The binder covered a mostly helical surface of a DnaJ domain-containing protein from Myxococcia, where a patch of small and nonpolar side chains lay among acidic residues and arginines. It was a minibinder of 77 residues that faced the target with its second and third helices.

Target sequence: MSRKKSAYEVLGIASGADDAEIRQAYRRLAGRAHPDRHDADADASADAHERFLEIKAAYEVLIDPVRRTAHDEDPEGVLAAEQYRERRRAQIRRRRNRLRKLYDDRT

Starting binder sequence: SSELFEELKEELEEALDEARKEPSPSDVRKALRKVAYRFLKRAEKEGLSKRELKRLAALAYYMINEIVEKVEEKEEQ

Folding the sequences together gives this model.
Amino acid sequence: MSRKKSAYEVLGIASGADDAEIRQAYRRLAGRAHPDRHDADADASADAHERFLEIKAAYEVLIDPVRRTAHDEDPEGVLAAEQYRERRRAQIRRRRNRLRKLYDDRT
Amino acid sequence: SSELFEELKEELEEALDEARKEPSPSDVRKALRKVAYRFLKRAEKEGLSKRELKRLAALAYYMINEIVEKVEEKEEQ
């Protein structure tokens, strides 16, 4: 059973990282994992989607002082909650984008 | 102390009343985070330990999540 990761481990940075290091790690990792950059292969797209959400959640947790402090108290819980939140938001955005695309195709 | 928890709750609830003017749950969340940040900075100046600040931050994080989730449920029908 693999150990659950902290947000620092997800971004591959030290726990003492400053904002610049956090932003740099996010830009590098998110650019490679962004779902819009992958082919229509359903399995590869699903894996990339989950990786992107994981990376984004870690970034959002660490770049905000309140969330970072909370994460440092409860890393597993805070990261999991943020990942859940990002997944819900991504689902809403994907449904909205699909509806917009269908609307545009009709016009 | 437990008094700080109730103060944090009251400030977030007051901030929610003002934040409901925001057009989206994301904007509500952002507004509540600003209130939590200011609260934690005041607590730090008043001498709370690093451990107490971490506990308050975790509580603020989860309280904000719960508040915004209720707002999202009302707006995503």
């Amino acid at each position: 059973m693999s150990r659950k990761k902290s947000a620092y481990e997800v971004l591959g940075i030290a726990s003492g990282a400053d904002d610049a290091e956090i932003r740099q790690a996010y830009r590098r990792l998110a650019g490679r994992a962004h779902p819009d950059r992958h082919d229509a292969d359903a399995d590869a797209s699903a894996d990339a989607h989950e990786r992107f959400l994981e990376i984004k959640a870690a970034y959002e947790v660490l770049i905000d002082p309140v969330r970072r402090t909370a994460h440092d108290e409860d890393p597993e819980g805070v990261l999991a909650a943020e990942q859940y939140r990002e997944r819900r938001r991504a689902q809403i955005r994907r449904r909205r984008n699909r509806l917009r695309k269908l609307y545009d195709d009709r016009t | 102390s437990s008094e700080l928890f109730e103060e944090l709750k009251e400030e977030l609830e007051e901030a929610l009343d003002e934040a409901r003017k925001e057009p989206s749950p994301s904007d509500v969340r952002k507004a509540l985070r600003k209130v939590a940040y200011r609260f934690l900075k005041r607590a730090e100046k008043e001498g709370l330990s690093k451990r107490e600040l971490k506990r308050l931050a975790a509580l603020a994080y989860y309280m904000i999540n719960e508040i915004v989730e209720k707002v999202e449920e009302k707006e995503e029908q």

All structures were modelled rather than measured, so every effect on binding should be read as a prediction. Each design was made from, and compared with, the best one so far, called the parent.

## Design 1: positions 40 and 57

Glutamate was put in place of the binder's Leu40, which lay against target Val66, and valine in place of Ala57, which rested on target Thr69 and Ala70. The pair weakened predicted binding. No reliable complex emerged, so new contacts could not be assigned. A charge beside a nonpolar side chain or extra bulk at a close contact could each have been responsible.

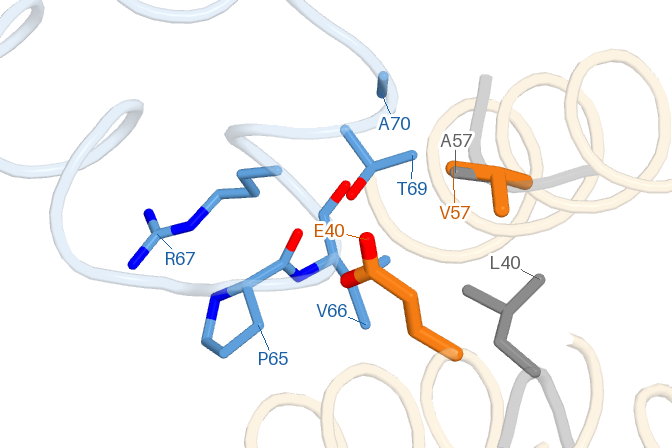
Glu40 and Val57 are overlaid on the parent's pose near target Pro65, Val66, Thr69 and Ala70, with old side chains gray, new ones orange and target residues blue. Only one of the repeated predictions is pictured each time, with dashes for its possible hydrogen bonds; the text counts only contacts that most of the models share.

## Design 2: positions 33 and 61

Tyrosine went in place of binder Arg33, which pressed against the like-charged target Arg67, and tryptophan in place of Tyr61. That tyrosine contacted target Arg67, Ala70, Val78 and Ala81, and hydrogen-bonded to Glu82 and the backbone of Val78 and Glu82. Swapped into the parent, the replacements impaired modelled binding. The binder's placement became uncertain. Tryptophan may have been too large for the site, but its effect was not isolated.

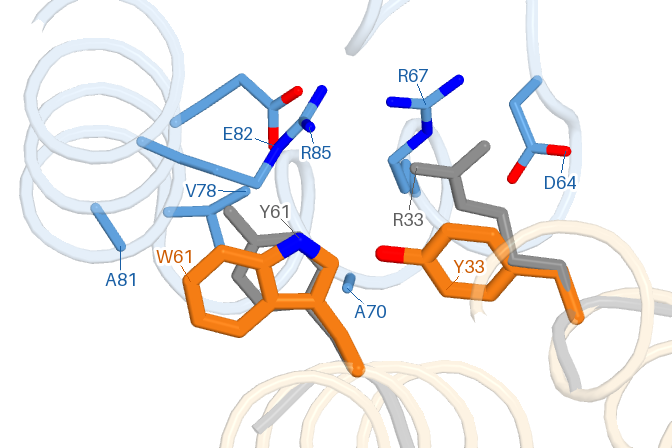
Tyr33 and Trp61 are overlaid on the parent's pose near target Arg67, Ala70, Val78 and Glu82.

## Design 3: positions 61 and 72

This binder carried leucine in place of the extensively engaged Tyr61 and phenylalanine in place of Glu72, which only grazed target Arg88. Its expected affinity fell, and it had no dependable binding mode. It had given up both an aromatic ring and an acid near an arginine, and either loss might have mattered.

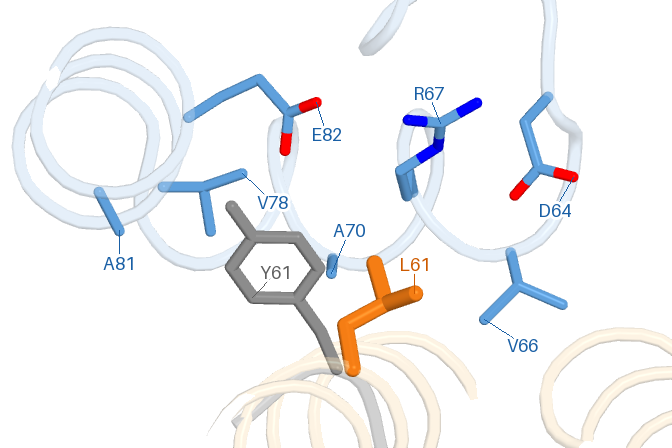
Leu61 is overlaid on the parent's pose near target Arg67, Ala70, Val78 and Ala81.

## Design 4: position 57

Valine in place of binder Ala57, opposite target Thr69 and Ala70, was assessed alone. The design underperformed the parent in predicted binding. Although the complex could not be modelled with confidence, the result suggested little room for a branched side chain here. This replacement could by itself have accounted for the outcome of design 1.

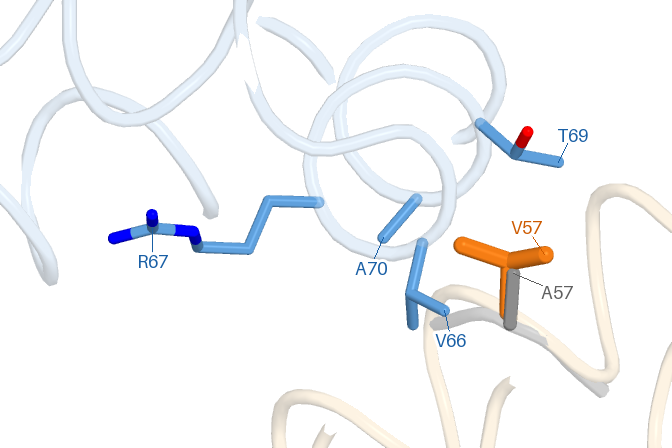
Val57 is overlaid on the parent's pose near target Thr69 and Ala70.

## Design 5: position 62

Glutamine was introduced in place of binder Tyr62, which lay on target Val78 and hydrogen-bonded to its backbone and to Asp74. Computed binding was worse than the parent's, and no clear arrangement of the chains resulted. Glutamine can form hydrogen bonds, but it probably could not reproduce the reach and flat surface of tyrosine.

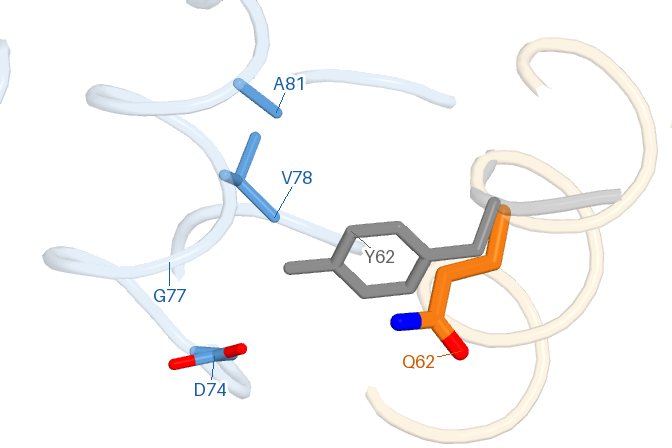
Gln62 is overlaid on the parent's pose near target Asp74, Gly77, Val78 and Ala81.

## Design 6: position 57

Glycine in place of binder Ala57 removed the methyl group that met target Thr69 and Ala70. This weakened predicted binding and left the docking uncertain. Glycine offers less contact surface and tends to destabilize helices. Taken with the valine result, this suggested that alanine was close to the size the site could use.

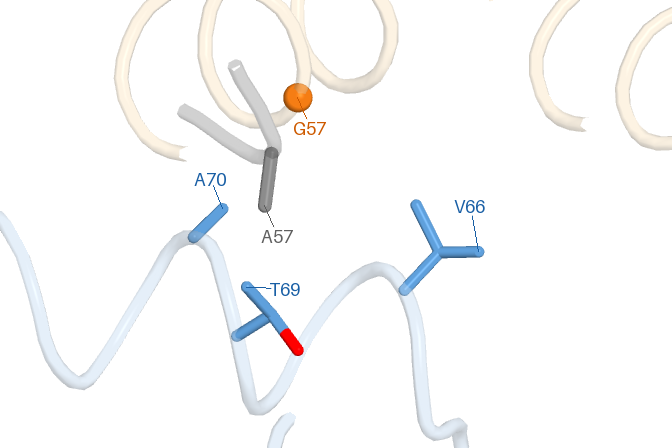
Gly57 is shown with target Val66, Thr69 and Ala70.

## Design 7: positions 37 and 40

Lysine went in place of binder Tyr37, which covered target Pro65 and Val66, and isoleucine in place of Leu40, which also met Val66. Together they impaired modelled binding, yielding no trustworthy complex. Losing the ring or altering the leucine's shape may have disturbed this nonpolar contact, but the effects could not be separated.

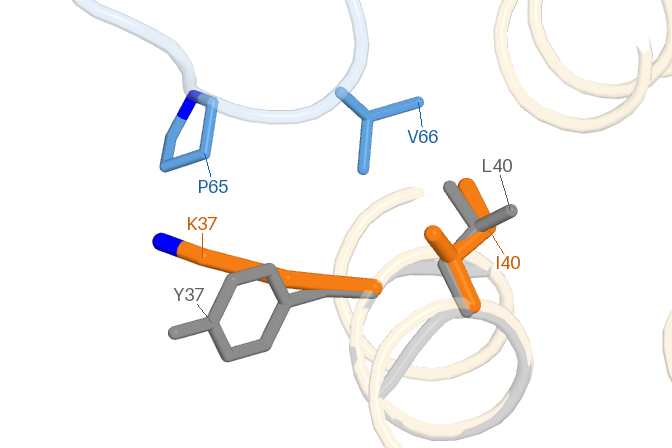
Lys37 and Ile40 are overlaid on the parent's pose near target Pro65 and Val66.

## Design 8: positions 29 and 40

The binder received tyrosine in place of Arg29, which lay against the like-charged target Arg85, and methionine in place of Leu40, beside target Val66. With these replacements, its affinity was expected to fall. Its position on the target was poorly defined, and contacts offered no explanation. Every replacement of Leu40 had come with a second change, so leucine was not shown to be essential.

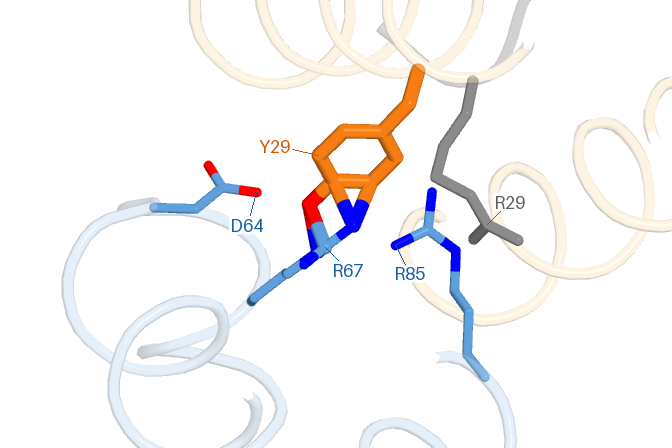
Tyr29 is shown with target Asp64, Arg67 and Arg85.

## Design 9: position 61

Asparagine was assessed in place of binder Tyr61, whose ring sat among target Arg67, Ala70, Val78 and Ala81. In prediction, the binder underperformed the parent and found no convincing placement. A short polar side chain presumably left much of this largely nonpolar site unfilled.

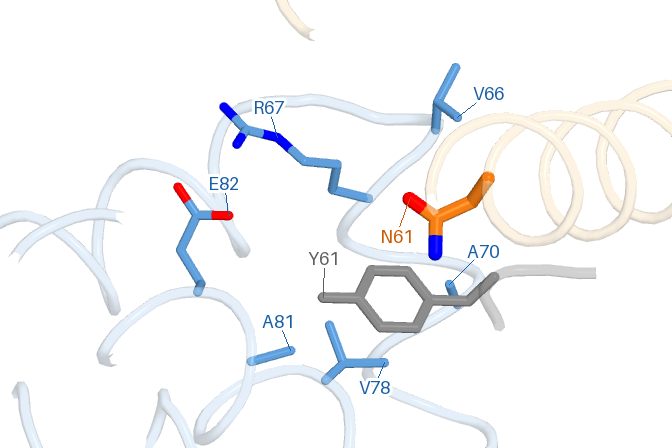
Asn61 is shown with target Arg67, Ala70, Val78, Ala81 and Glu82.

## Design 10: position 54

Arginine was put in place of binder Lys54, which contacted target Asp72 and Glu73. Computed binding was far better, and this design became the parent. Arg54 kept those contacts, reached target Thr69 and formed a salt bridge with Glu73, although binder Glu69 lost its salt bridge to target Arg88. The longer side chain and broad guanidinium group probably engaged this acidic edge more fully than lysine had.

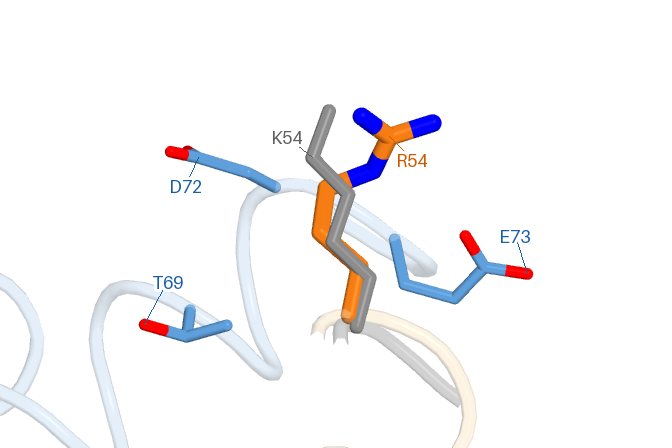
Arg54 is shown with target Thr69, Asp72 and Glu73.

## Design 11: positions 33 and 61

Serine went in place of binder Arg33, still close to target Arg67, and phenylalanine in place of Tyr61, with its ring contacts and its hydrogen bonds to target Val78 and Glu82. The pair strengthened predicted binding, and both were carried forward.

Phe61 retained the contacts with target Arg67, Ala70, Val78 and Ala81 without the hydrogen bonds, while Ser33 only brushed Asp64, Val66 and Arg67. Binder Arg29 gained a salt bridge to target Glu82, though it also came up against Arg67. Relief of repulsion at position 33, a more nonpolar ring or the new bridge may have helped, and neither replacement could be credited alone. The tyrosine hydroxyl appeared dispensable in this setting.

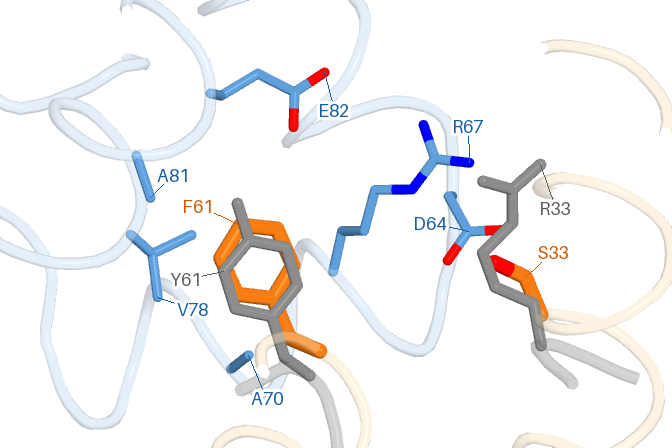
Ser33 and Phe61 are shown with target Asp64, Arg67, Ala70, Val78, Ala81 and Glu82.

## Design 12: position 58

Valine was placed at binder Ala58, which rested on target Ala70 and Glu73. Swapped into the parent, it boosted modelled binding and was kept. Val58 met the same residues, while binder Arg55 lost its contact with Glu73. The added methyl groups probably filled spare room, so a replacement that was unfavorable at position 57 suited the adjacent position.

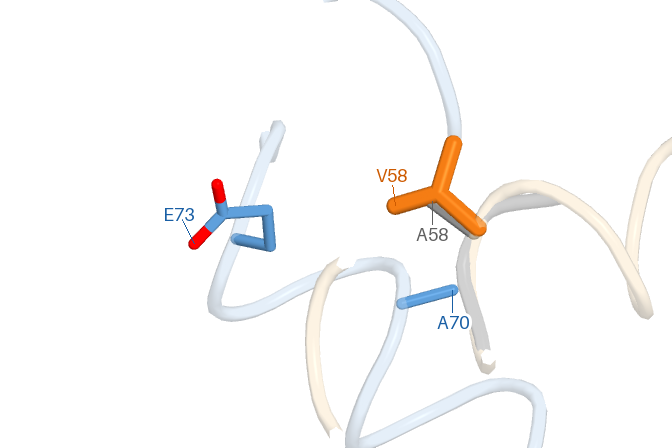
Val58 is shown with target Ala70 and Glu73.

## Design 13: position 61

Leucine went in place of binder Phe61, which contacted target Arg67, Ala70, Val78 and Ala81. Expected affinity fell. Leu61 still met Arg67 and Val78 but no longer reached either alanine, and binder Tyr62 lost a hydrogen bond to the backbone of target Gly77. New contacts from binder Arg54 to target Asp72, and a salt bridge from Arg55 to Glu73, did not compensate. Nonpolar character alone seemed insufficient, and the site appeared to need the breadth of a six-membered ring.

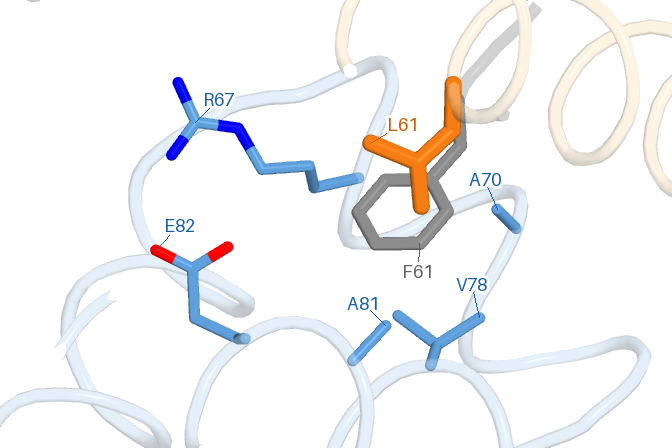
Leu61 is shown with target Arg67, Ala70, Val78, Ala81 and Glu82.

## Design 14: position 53

Glutamate was assessed in place of binder Leu53, which lay at the limit of contact with target Thr69. The binder was predicted to perform much like the parent, which was retained. Glu53 was equally remote from Thr69, so this position was probably too peripheral for its chemistry to matter much.

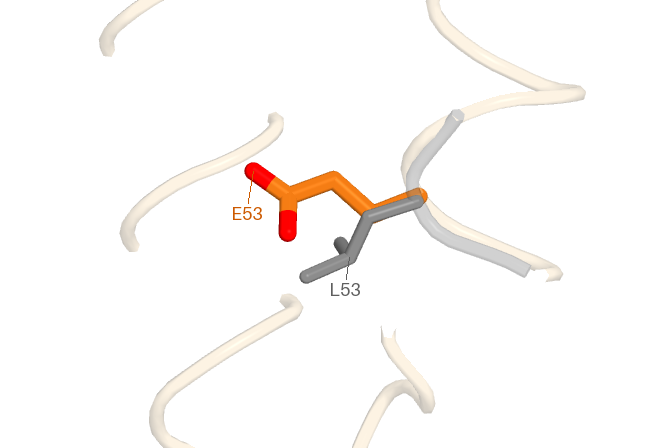
Glu53 is shown with no target residue close enough to be drawn.

## Design 15: position 51

Lysine went in place of binder Arg51, which formed a salt bridge with target Glu73. Computed binding was about equivalent, and the parent stayed. Lys51 preserved the bridge and lay against Glu73. Unlike position 54, this site showed no evident preference between the two basic residues.

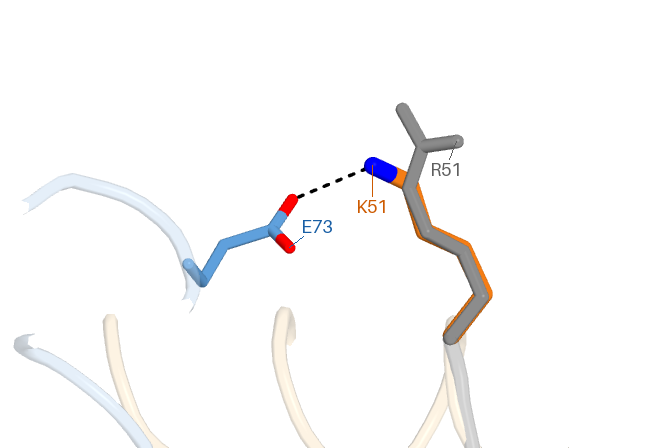
Lys51 is shown with target Glu73.

## Design 16: position 26

Glutamate was put in place of binder Ser26, which hydrogen-bonded to target Arg89. This left predicted binding essentially unchanged and was not adopted. Glu26 lay along Arg89 and formed salt bridges with it and with Arg85, but also approached the like-charged target Glu60. That repulsion, or the cost of stripping water from the charges, may have offset the bridges.

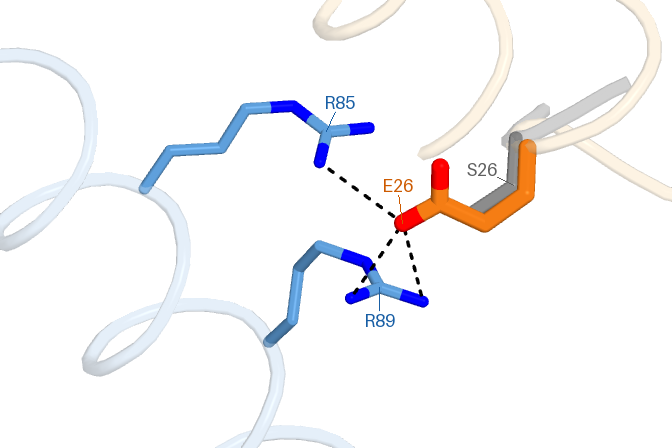
Glu26 is shown with target Arg85 and Arg89.

## Design 17: position 72

Aspartate went in place of binder Glu72, which by now formed salt bridges with target Arg85 and Arg88 and rested against the latter. The replacement did not appreciably alter modelled binding, and the parent was kept. The shorter Asp72 retained only the bridge to Arg88, suggesting that the link to Arg85 contributed little.

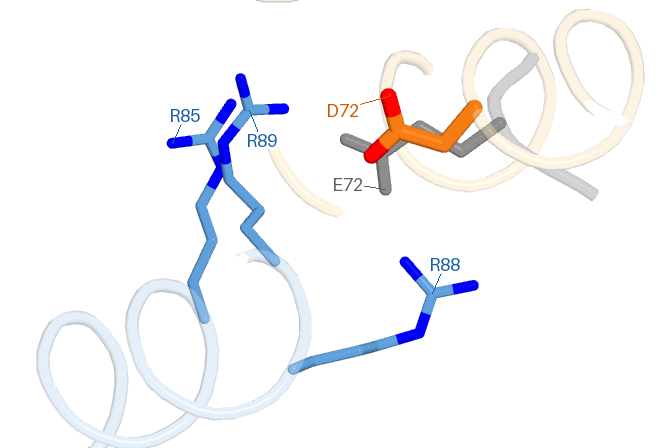
Asp72 is shown with target Arg85, Arg88 and Arg89.

## Design 18: position 51

Tyrosine was introduced in place of binder Arg51, the salt-bridge partner of target Glu73. Expected affinity held roughly steady, and the replacement was not carried forward. Tyr51 hardly reached Glu73 and made no bridge. Since arginine, lysine and tyrosine all fared alike, this bridge seemed expendable, perhaps because binder Arg54 already paired with Glu73.

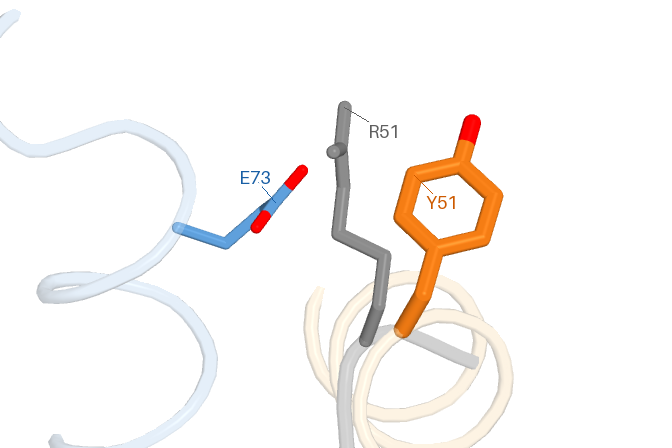
Tyr51 is shown with target Glu73.

## What the predictions favored

The best binder overall was design 12, with serine in place of Arg33, arginine in place of Lys54, valine in place of Ala58 and phenylalanine in place of Tyr61. Its interface was modelled with confidence, and its predicted binding was far better than that of the starting design.

Final binder sequence: SSELFEELKEELEEALDEARKEPSPSDVRKALSKVAYRFLKRAEKEGLSKRELRRLAVLAFYMINEIVEKVEEKEEQ

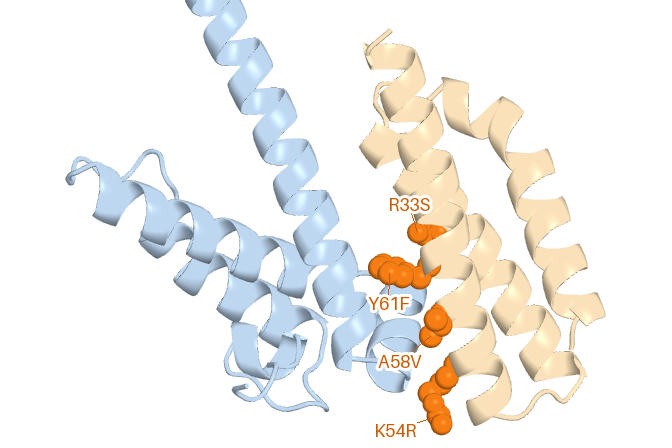
The whole final complex is shown with the target pale blue, the binder pale orange and the side chains that differ from the start as orange spheres.

The predictions favored a closely fitted core on the binder's third helix. Position 61 called for an aromatic ring among target Arg67, Ala70, Val78 and Ala81, best supplied by phenylalanine in combination with Ser33. Against target Ala70, position 57 preferred alanine and position 58 valine. Tyrosine was favored over glutamine at 62, where it finally contacted target Ala81 and the Gly77 backbone. The largest gain came from arginine at 54, paired with target Glu73.

On the second helix, binder Ala36, Tyr37 and Leu40 covered target Val66, with Tyr37 also reaching Pro65, although their individual importance was not established. At the margins, binder Glu72 and Glu76 complemented the target's arginines, but positions 26, 51, 53 and 72 tolerated the single replacements tried, and adding salt bridges at 26 brought no predicted benefit.

The models argued against glycine or valine at 57, leucine or asparagine at 61, and glutamine at 62. Less firmly, because these were tested only in pairs, they discouraged tryptophan at 61 and disturbance of the nonpolar cover over target Val66.